Side-chain swaps in a minibinder against PTS sugar transporter subunit IIA

The starting design is a 64-residue minibinder, modelled with its second and third helices lying against a PTS sugar transporter subunit IIA from Anaerolineae (possibly one domain of that protein). All structures and binding effects described here are computed predictions, not measurements.

Target sequence: MLELRDVINENMILLDLKIEKKEEVIEILVDLLGQNEKLTSKALFLKSVYDREELLSTYCGSDIAIPHGISKAVKEPAVCFARTNEISWSGPEEKVHFVFLLAVPDSKNDKDPQHLKLLSSIATLILEEQVREIWERATNKKQILESLELAVKNL

Starting binder: MAKRKFKRLLRRAVELIEEHAPEFSPEFVDVLYRLLDRFKYFFEHFDDGDPITFLQFLVNLLAF

Folding the sequences together gives this model.
């Protein structure tokens, strides 16, 4: 089973990011994926993320949004995490300060959709208040990574 | 109100999981059902809006 710990590392984590709006954090995280050689085209992947976001908001509660794209421009599954100042996501009621950006290859070979596997792992973590407290209080990226291991152990 | 919406969303999620079950691996179907059980437990014991919002998000993902 594809696991969250396999698709994120310290280079994909940004703490204390200061932003004004959701497009800004999305573009920063897409650029980060490009810097980590996860994409063949930042422009094509970014478009897939915006196309998905325009269908339905990716706000999922608890100050969290999970923007994502399924694209042939993605070399391998990858996840970025950002802790930001509070912003409004797709509306004034959708306050967000934790963002997971998911990049998933457009593959037809897998029986289970990779984005659903990764989102299930993130969902497990979101329900745990103690995990969200770790994200809030973290002073380094290693603490974020260690919290993501809890989805593997507790599911 | 909130209870009715949660129950409706949970029923819809089960329907969607069952519709996709022949196409998904048995292991993944089991993960999805365990996740729904955790949402139900969390909603019943804490009674806040966050489980409803995420359950709606999951339902929308399964529908598309």
């Amino acid at each position: 089973m594809l696991e969250l710990r396999d698709v994120i590392n310290e280079n994909m984590i940004l703490l204390d990011l200061k932003i004004e709006k959701k497009e800004e954090v999305i573009e920063i995280l897409v650029d980060l994926l490009g810097q980590n050689e996860k994409l063949t085209s930042k422009a094509l992947f970014l478009k897939s993320v915006y196309d998905r976001e325009e269908l339905l908001s990716t706000y999922c509660g608890s100050d969290i949004a999970i923007p994502h794209g399924i694209s042939k421009a993605v070399k391998e599954p990858a996840v970025c995490f950002a802790r930001t100042n509070e912003i409004s996501w797709s509306g004034p009621e959708e306050k967000v300060h934790f963002v997971f950006l998911l990049a998933v290859p457009d593959s037809k070979n897998d029986k289970d959709p990779q984005h659903l596997k990764l989102l299930s792992s993130i969902a497990t973590l979101i329900l745990e208040e103690q995990v969200r407290e770790i994200w809030e209080r973290a002073t380094n990226k290693k603490q974020i990574l260690e919290s993501l291991e809890l989805a593997v152990k507790n599911l | 109100m909130a209870k009715r919406k949660f129950k409706r969303l949970l029923r819809r999620a089960v329907e969607l999981i069952e519709e996709h079950a022949p196409e998904f691996s048995p292991e993944f179907v089991d993960v999805l059902y365990r996740l729904l059980d955790r949402f139900k437990y969390f909603f019943e014991h804490f009674d806040d809006g966050d489980p409803i919002t995420f359950l709606q998000f999951l339902v929308n993902l399964l529908a598309f």

Binder helix 2 follows the target's helical stretch from Leu116 to Leu127. Helix 3 lies between that stretch and the target loop from Leu56 to Ser62. The contact is mostly hydrophobic and rich in binder phenylalanines, with polar links at the edges. Each round makes its swaps in the working design, meaning the best one so far, and is compared with it.

Round 1. The swap is p.Leu32Tyr, in helix 2, where the leucine only grazes target Ser120. The variant ranks worse and is dropped. It has no reliable modelled placement, so new contacts can't be read. Perhaps a rigid aromatic ring fits this spot less well than leucine.

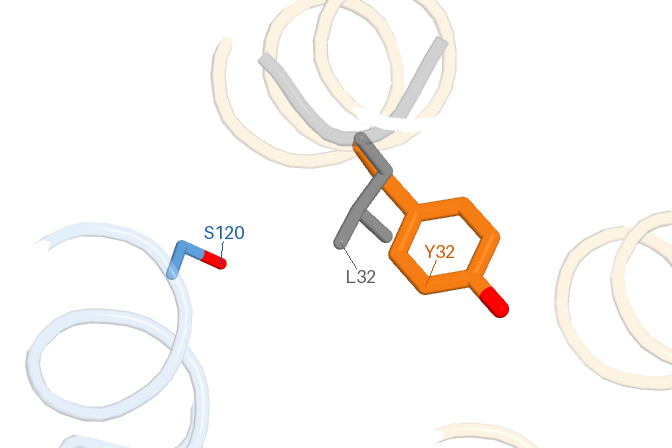
The p.Leu32Tyr swap near target Ser120, with the old side chain gray, the new one orange and target residues blue. In every panel, a dashed line is a polar contact in that particular model; the discussion ignores those that don't recur across predictions.

Round 2. Both p.Phe28His and p.Leu32His fall in helix 2. Phe28 rests against target Asp112, Leu116 and Lys117, while Leu32 brushes Ser120. This pair ranks far worse, and its position on the target is uncertain. Two polar rings probably replace the hydrophobic surface poorly, though their shares of the loss can't be separated.

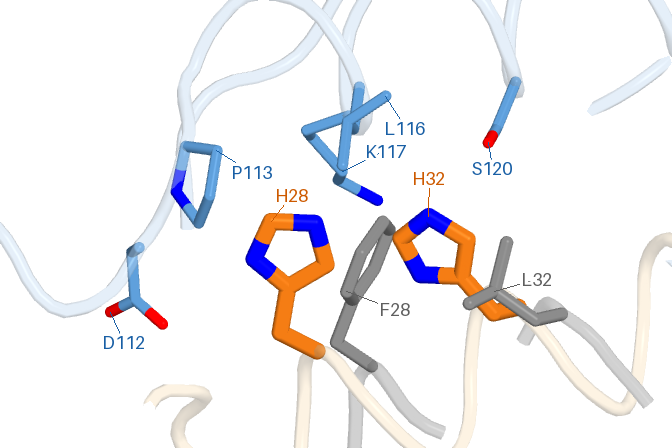
The swaps p.Phe28His and p.Leu32His, with target Asp112, Leu116, Lys117 and Ser120.

Round 3. In helix 3, p.Thr53Met accompanies p.Phe57Asn. Thr53 lies along target Tyr59, Cys60 and Gly61, and Phe57 sits among Thr58, Cys60, Ile66 and Leu119. The result ranks worse, with no dependable binding arrangement. A small amide may leave the ring's largely nonpolar pocket underfilled, or methionine may crowd the target loop.

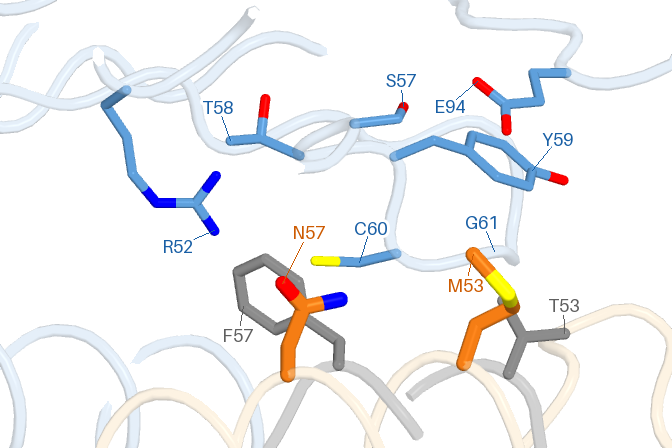
The swaps p.Thr53Met and p.Phe57Asn beside target Thr58, Tyr59, Cys60 and Gly61.

Round 4. Here p.Pro22Ile changes a helix 1 residue with no lasting target contact, and p.Phe57Leu changes the ring between target Cys60, Ile66 and Leu119. Together they rank worse, and the model can't settle on a placement. Leucine keeps the hydrophobicity, so the pocket may need a ring's shape, but losing proline could also disturb the binder's fold.

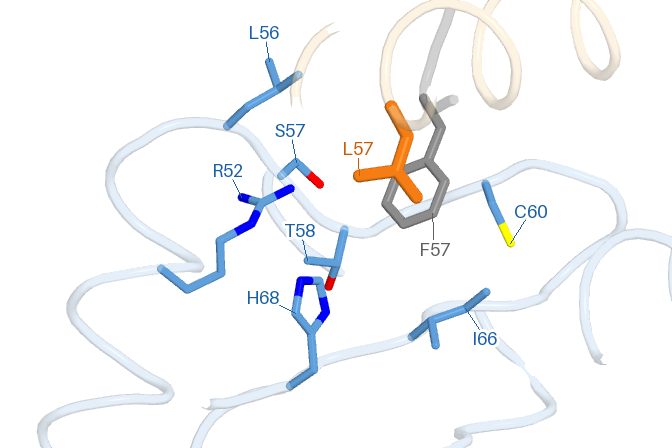
The p.Phe57Leu swap, with target Thr58, Cys60, Ile66 and His68.

Round 5. The swaps are p.Phe28Tyr, at the ring covering target Leu116 and Lys117, and p.Leu62Arg, at a helix 3 leucine just within reach of Leu116. The design ranks far worse, leaving no trustworthy contacts to inspect. Either the hydroxyl or the charge could be costly if buried near that target leucine.

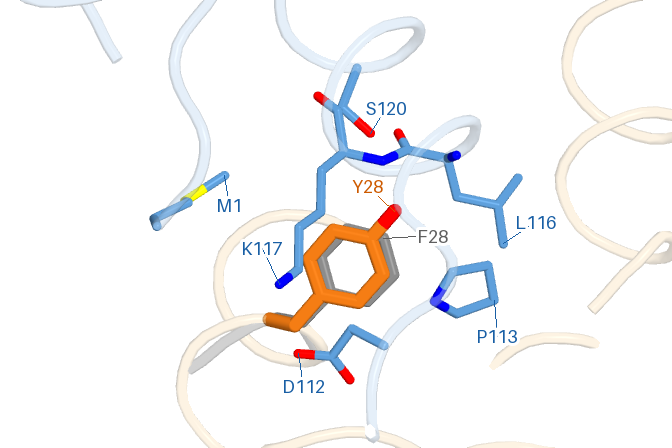
The p.Phe28Tyr swap, laid onto the earlier design's pose, near target Asp112, Leu116 and Lys117.

Round 6. This round pairs p.Ser25Asn with p.Phe42Met. Ser25, in a binder loop, hydrogen-bonds to target Asp112 through both backbone and side chain, and Phe42, in helix 2, leans on Leu127. The combination ranks worse, and how it docks is unclear. Asparagine might miss serine's bonding geometry, but nothing identifies the responsible swap.

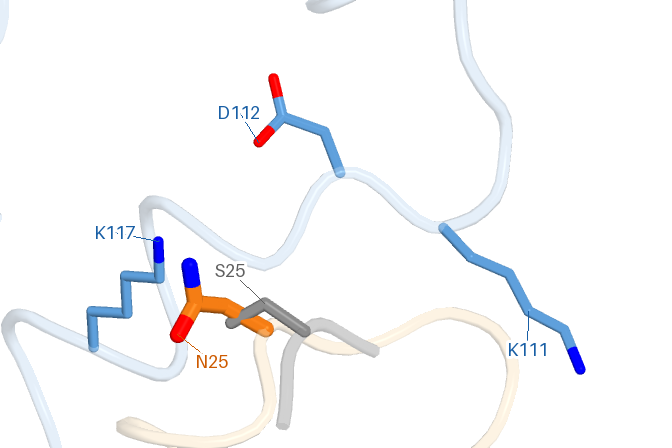
The p.Ser25Asn swap beside target Lys111, Asp112 and Lys117.

Round 7. With p.Phe39Gln and p.Phe64Leu, two rings go: one in helix 2 against target Leu127, the other at the binder's C-terminus against Leu56. The ranking is about level, so the working design stays. Gln39 still touches Leu127, and Leu64 shifts to target Arg52 and Leu55. Binder Arg38 also reaches Leu127, while Phe54 loses target Cys60. Neither ring looks essential, unless opposite effects cancel.

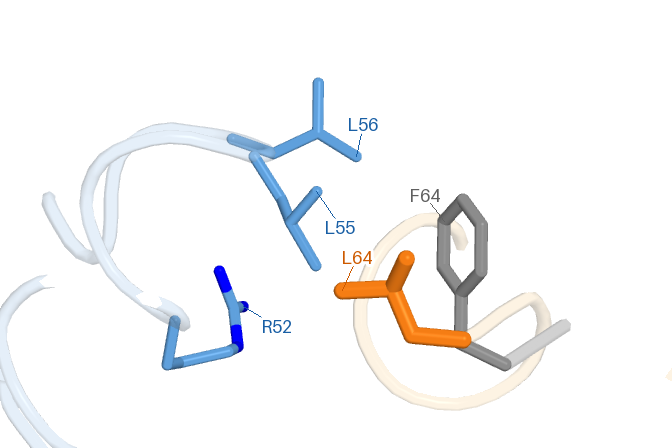
The p.Phe64Leu swap among target Arg52, Leu55 and Leu56.

Round 8. One swap lands in each interface helix, p.Leu35Lys and p.Phe54Tyr. Leu35 covers target Ser120 and Ala123, and Phe54 meets Cys60, Ala123 and Ile126. This variant ranks worse and lacks a credible docked model. Both swaps bring polar groups toward Ala123, where they would probably shed water without finding good partners.

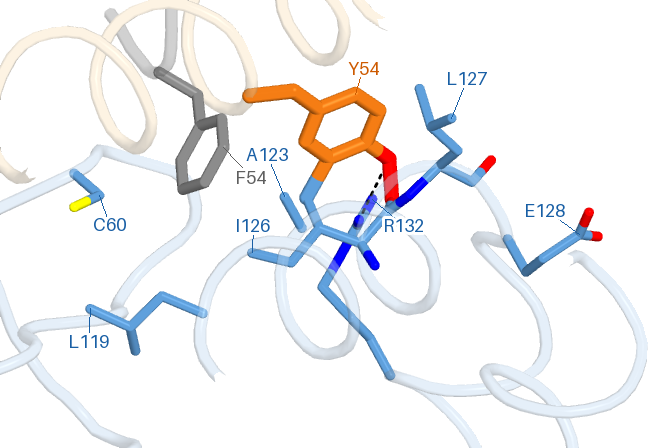
The p.Phe54Tyr swap, with target Cys60, Ala123, Ile126 and Leu127.

Round 9. Next come p.Arg34Leu, at a helix 2 residue that skims target Leu155, and p.Phe57Trp, in the pocket formed by Thr58, Cys60, Ile66 and Leu119. They rank far worse, with the placement unresolved. Tryptophan may be too large. Set beside rounds 3 and 4, this suggests a close fit to phenylalanine, although each replacement had a companion swap.

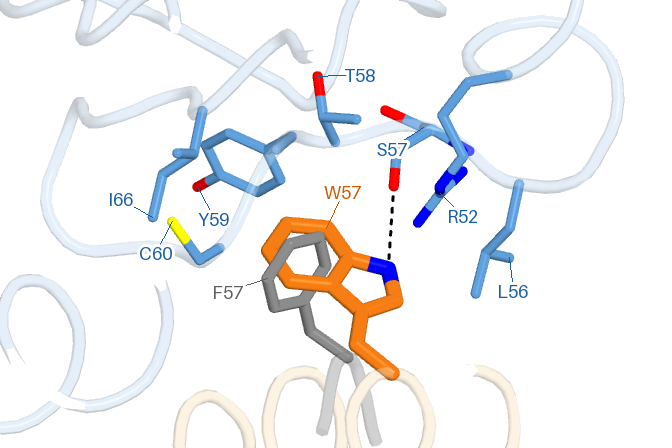
The p.Phe57Trp swap beside target Leu56, Thr58, Cys60 and Ile66.

Round 10. Two leucines take charges in p.Leu35Glu and p.Leu61Arg. Leu35 contacts target Ser120 and Ala123, while Leu61, in helix 3, contacts Leu116 and Leu119. The pair ranks far worse, and no convincing complex emerges. Burying charge against this mostly nonpolar helix face is a likely cost, and arginine might also be repelled by target Arg52.

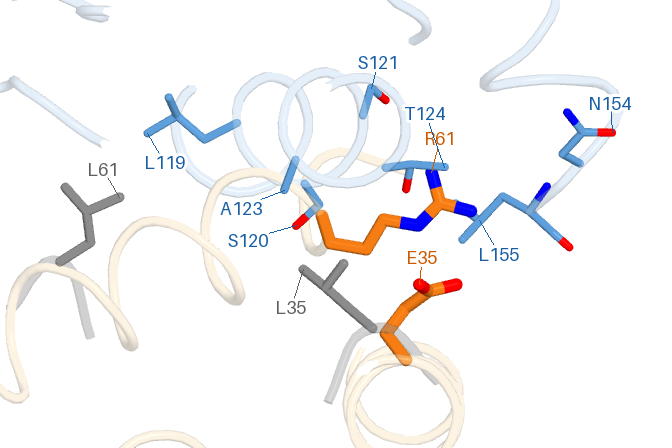
The swaps p.Leu35Glu and p.Leu61Arg, laid onto the earlier design's pose, near target Leu119, Ser120 and Ala123.

Round 11. Helix 3 receives p.Phe54Trp and p.Leu62Val. Phe54 nestles against target Cys60, Ala123 and Ile126, and Leu62 has only marginal contact with Leu116. The outcome ranks worse, without a well-defined pose. As with tyrosine, extra bulk at 54 may not fit, though valine's weaker preference for helices could also matter.

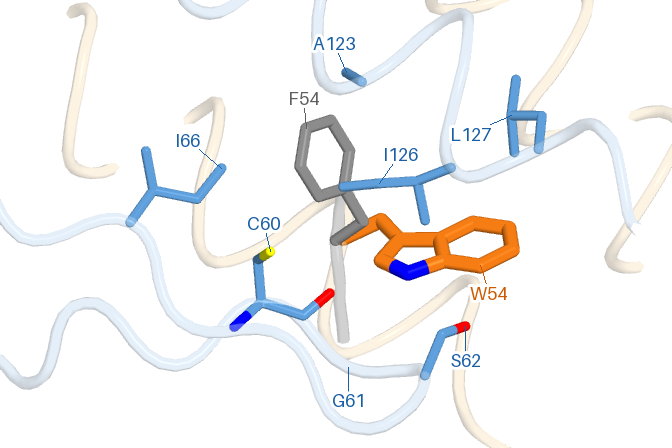
The p.Phe54Trp swap among target Cys60, Ile66, Ala123 and Ile126.

Round 12. The swaps p.Phe24Asn and p.Arg38Gln act at opposite ends of the interface. The loop residue Phe24 lies on target Pro113 and Leu116, and Arg38, in helix 2, forms a salt bridge with Glu128. The variant ranks far worse and can't be placed with confidence. Giving up hydrophobic cover and a charge pair together plausibly loosens both ends.

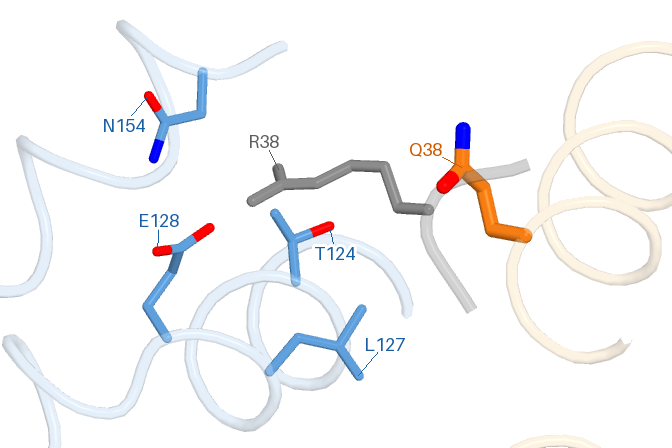
The p.Arg38Gln swap, with target Thr124, Leu127 and Glu128.

Round 13. A single swap, p.Leu61Asn, replaces the leucine resting on target Leu116 and Leu119. It ranks far better and becomes the working design. Asn61 keeps the Leu119 contact and hydrogen-bonds to target Arg52 and His68, while binder Phe64 now meets Arg52 and Leu55. The site evidently borders a polar patch that leucine couldn't satisfy. A short, neutral amide seems able to reach those partners without burying a charge.

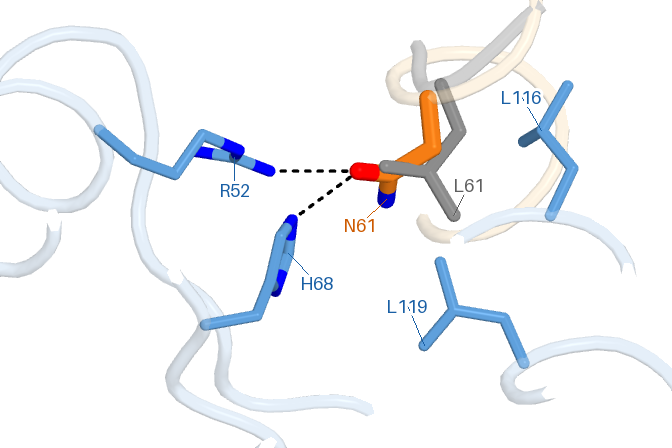
The p.Leu61Asn swap among target Arg52, His68, Leu116 and Leu119.

Round 14. Two rings become aliphatic with p.Phe39Ile and p.Phe54Leu. In the working design, Phe39 touches target Leu127, and Phe54 touches Cys60 and Ile126. This version ranks better, and both swaps carry forward. Ile39 retains Leu127, Leu54 lies against Ala123 and Leu127, and binder Phe24 picks up Leu116. Smaller hydrophobic side chains may seat more comfortably on this helix, consistent with the losses when 54 was enlarged, but neither swap can claim the gain alone.

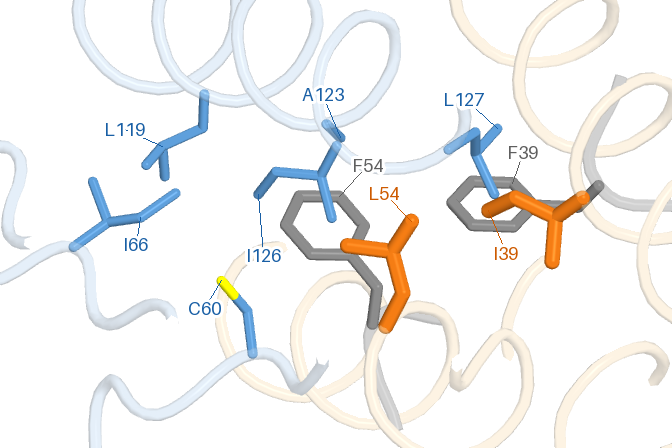
The swaps p.Phe39Ile and p.Phe54Leu, with target Cys60, Ala123, Ile126 and Leu127.

Round 15. The lone swap p.Ser25Asp alters the serine hydrogen-bonded to target Asp112. It ranks about the same and isn't kept. Asp25 forms a salt bridge with target Lys117 in place of those bonds, and binder Phe28 gains Pro113. One polar interaction appears to be traded for another of similar worth.

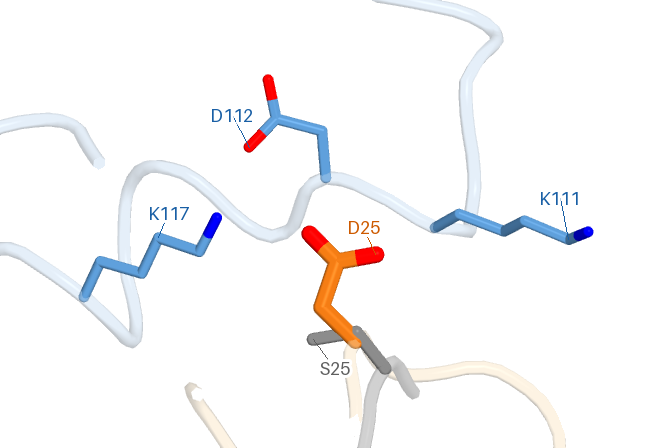
The p.Ser25Asp swap near target Lys111, Asp112 and Lys117.

Round 16. This time p.Leu35Ile joins p.Asn61Asp. Leu35 sits over target Ser120 and Ala123, and Asn61 bonds to Arg52 and His68 while touching Leu119. The pair ranks far worse and is discarded. Ile35 contacts Ser120 and Thr124, and Asp61 makes a salt bridge with Arg52 while keeping His68 and Leu119. Binder Phe57 gains His68, and Phe24 loses Leu116. These contacts don't explain so large a drop. Partly burying a carboxylate may be expensive, or isoleucine's branching may suit the helix poorly.

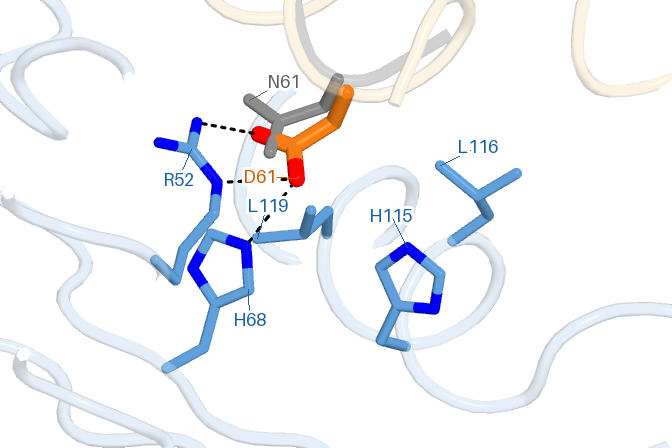
The p.Asn61Asp swap, with target Arg52, His68 and Leu119.

Round 17. The swaps are p.Phe42Lys and p.Phe64Gln. Phe42 lies against target Leu127, while Phe64 by now only brushes Leu55. The design ranks better, and both are kept. Lys42 still contacts Leu127, hydrogen-bonds to its backbone and forms a salt bridge with Glu128. Gln64 lies along target Arg52 and hydrogen-bonds to it. Elsewhere, binder Arg38 gains Leu127, Asp48 pairs with target Arg132, and the Gly49 backbone bonds to Ser62, though Phe24 loses Leu116. Long polar side chains probably suit these rim positions because they can both pack and bond, but the credit can't be divided.

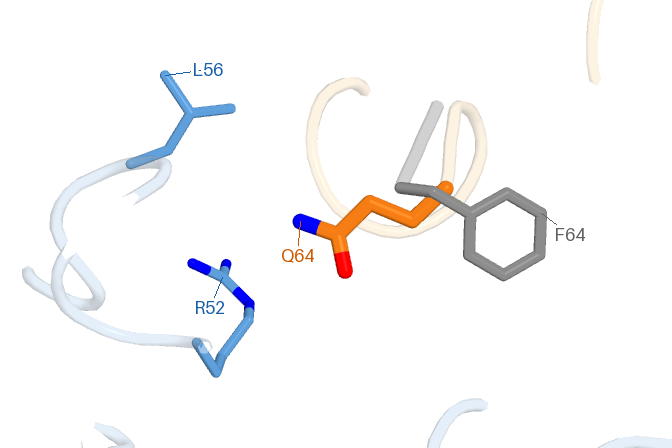
The p.Phe64Gln swap beside target Arg52 and Leu56.

The best design overall carries p.Phe39Ile, p.Phe42Lys, p.Phe54Leu, p.Leu61Asn and p.Phe64Gln. It ranks far better than the start, and its interface is predicted with confidence.

Final binder: MAKRKFKRLLRRAVELIEEHAPEFSPEFVDVLYRLLDRIKYKFEHFDDGDPITLLQFLVNNLAQ

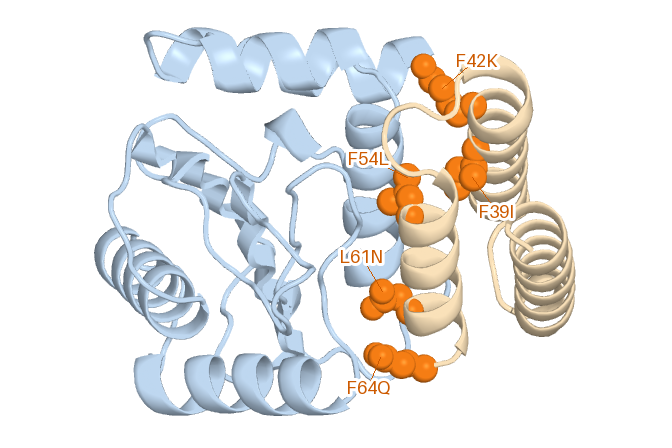
The final complex, with the target pale blue, the binder pale orange and side chains that differ from the start as orange spheres.

For this target, the predictions favor a hydrophobic center with well-matched polar partners around it. The center uses binder Phe57 in the pocket by target Cys60, Ile66 and Leu119, and Phe28 over Leu116. Medium-sized aliphatic residues, binder Leu35, Ile39 and Leu54, cover the target from Ser120 to Leu127.

The clearest predicted gain is a small neutral amide at binder position 61, bonding to target Arg52 and His68. Around the rim, the models favor binder Gln64 against Arg52 and positive side chains at 38 and 42 facing Glu128. Binder position 25 accepts either serine or aspartate.

The predictions argue against charge at binder positions 35 and 61, larger rings at 54, replacing Phe28 or Phe57, tyrosine at 32, and losing Phe24 and Arg38 together. Most of those warnings come from paired swaps, so they are less certain than the benefit of Asn61.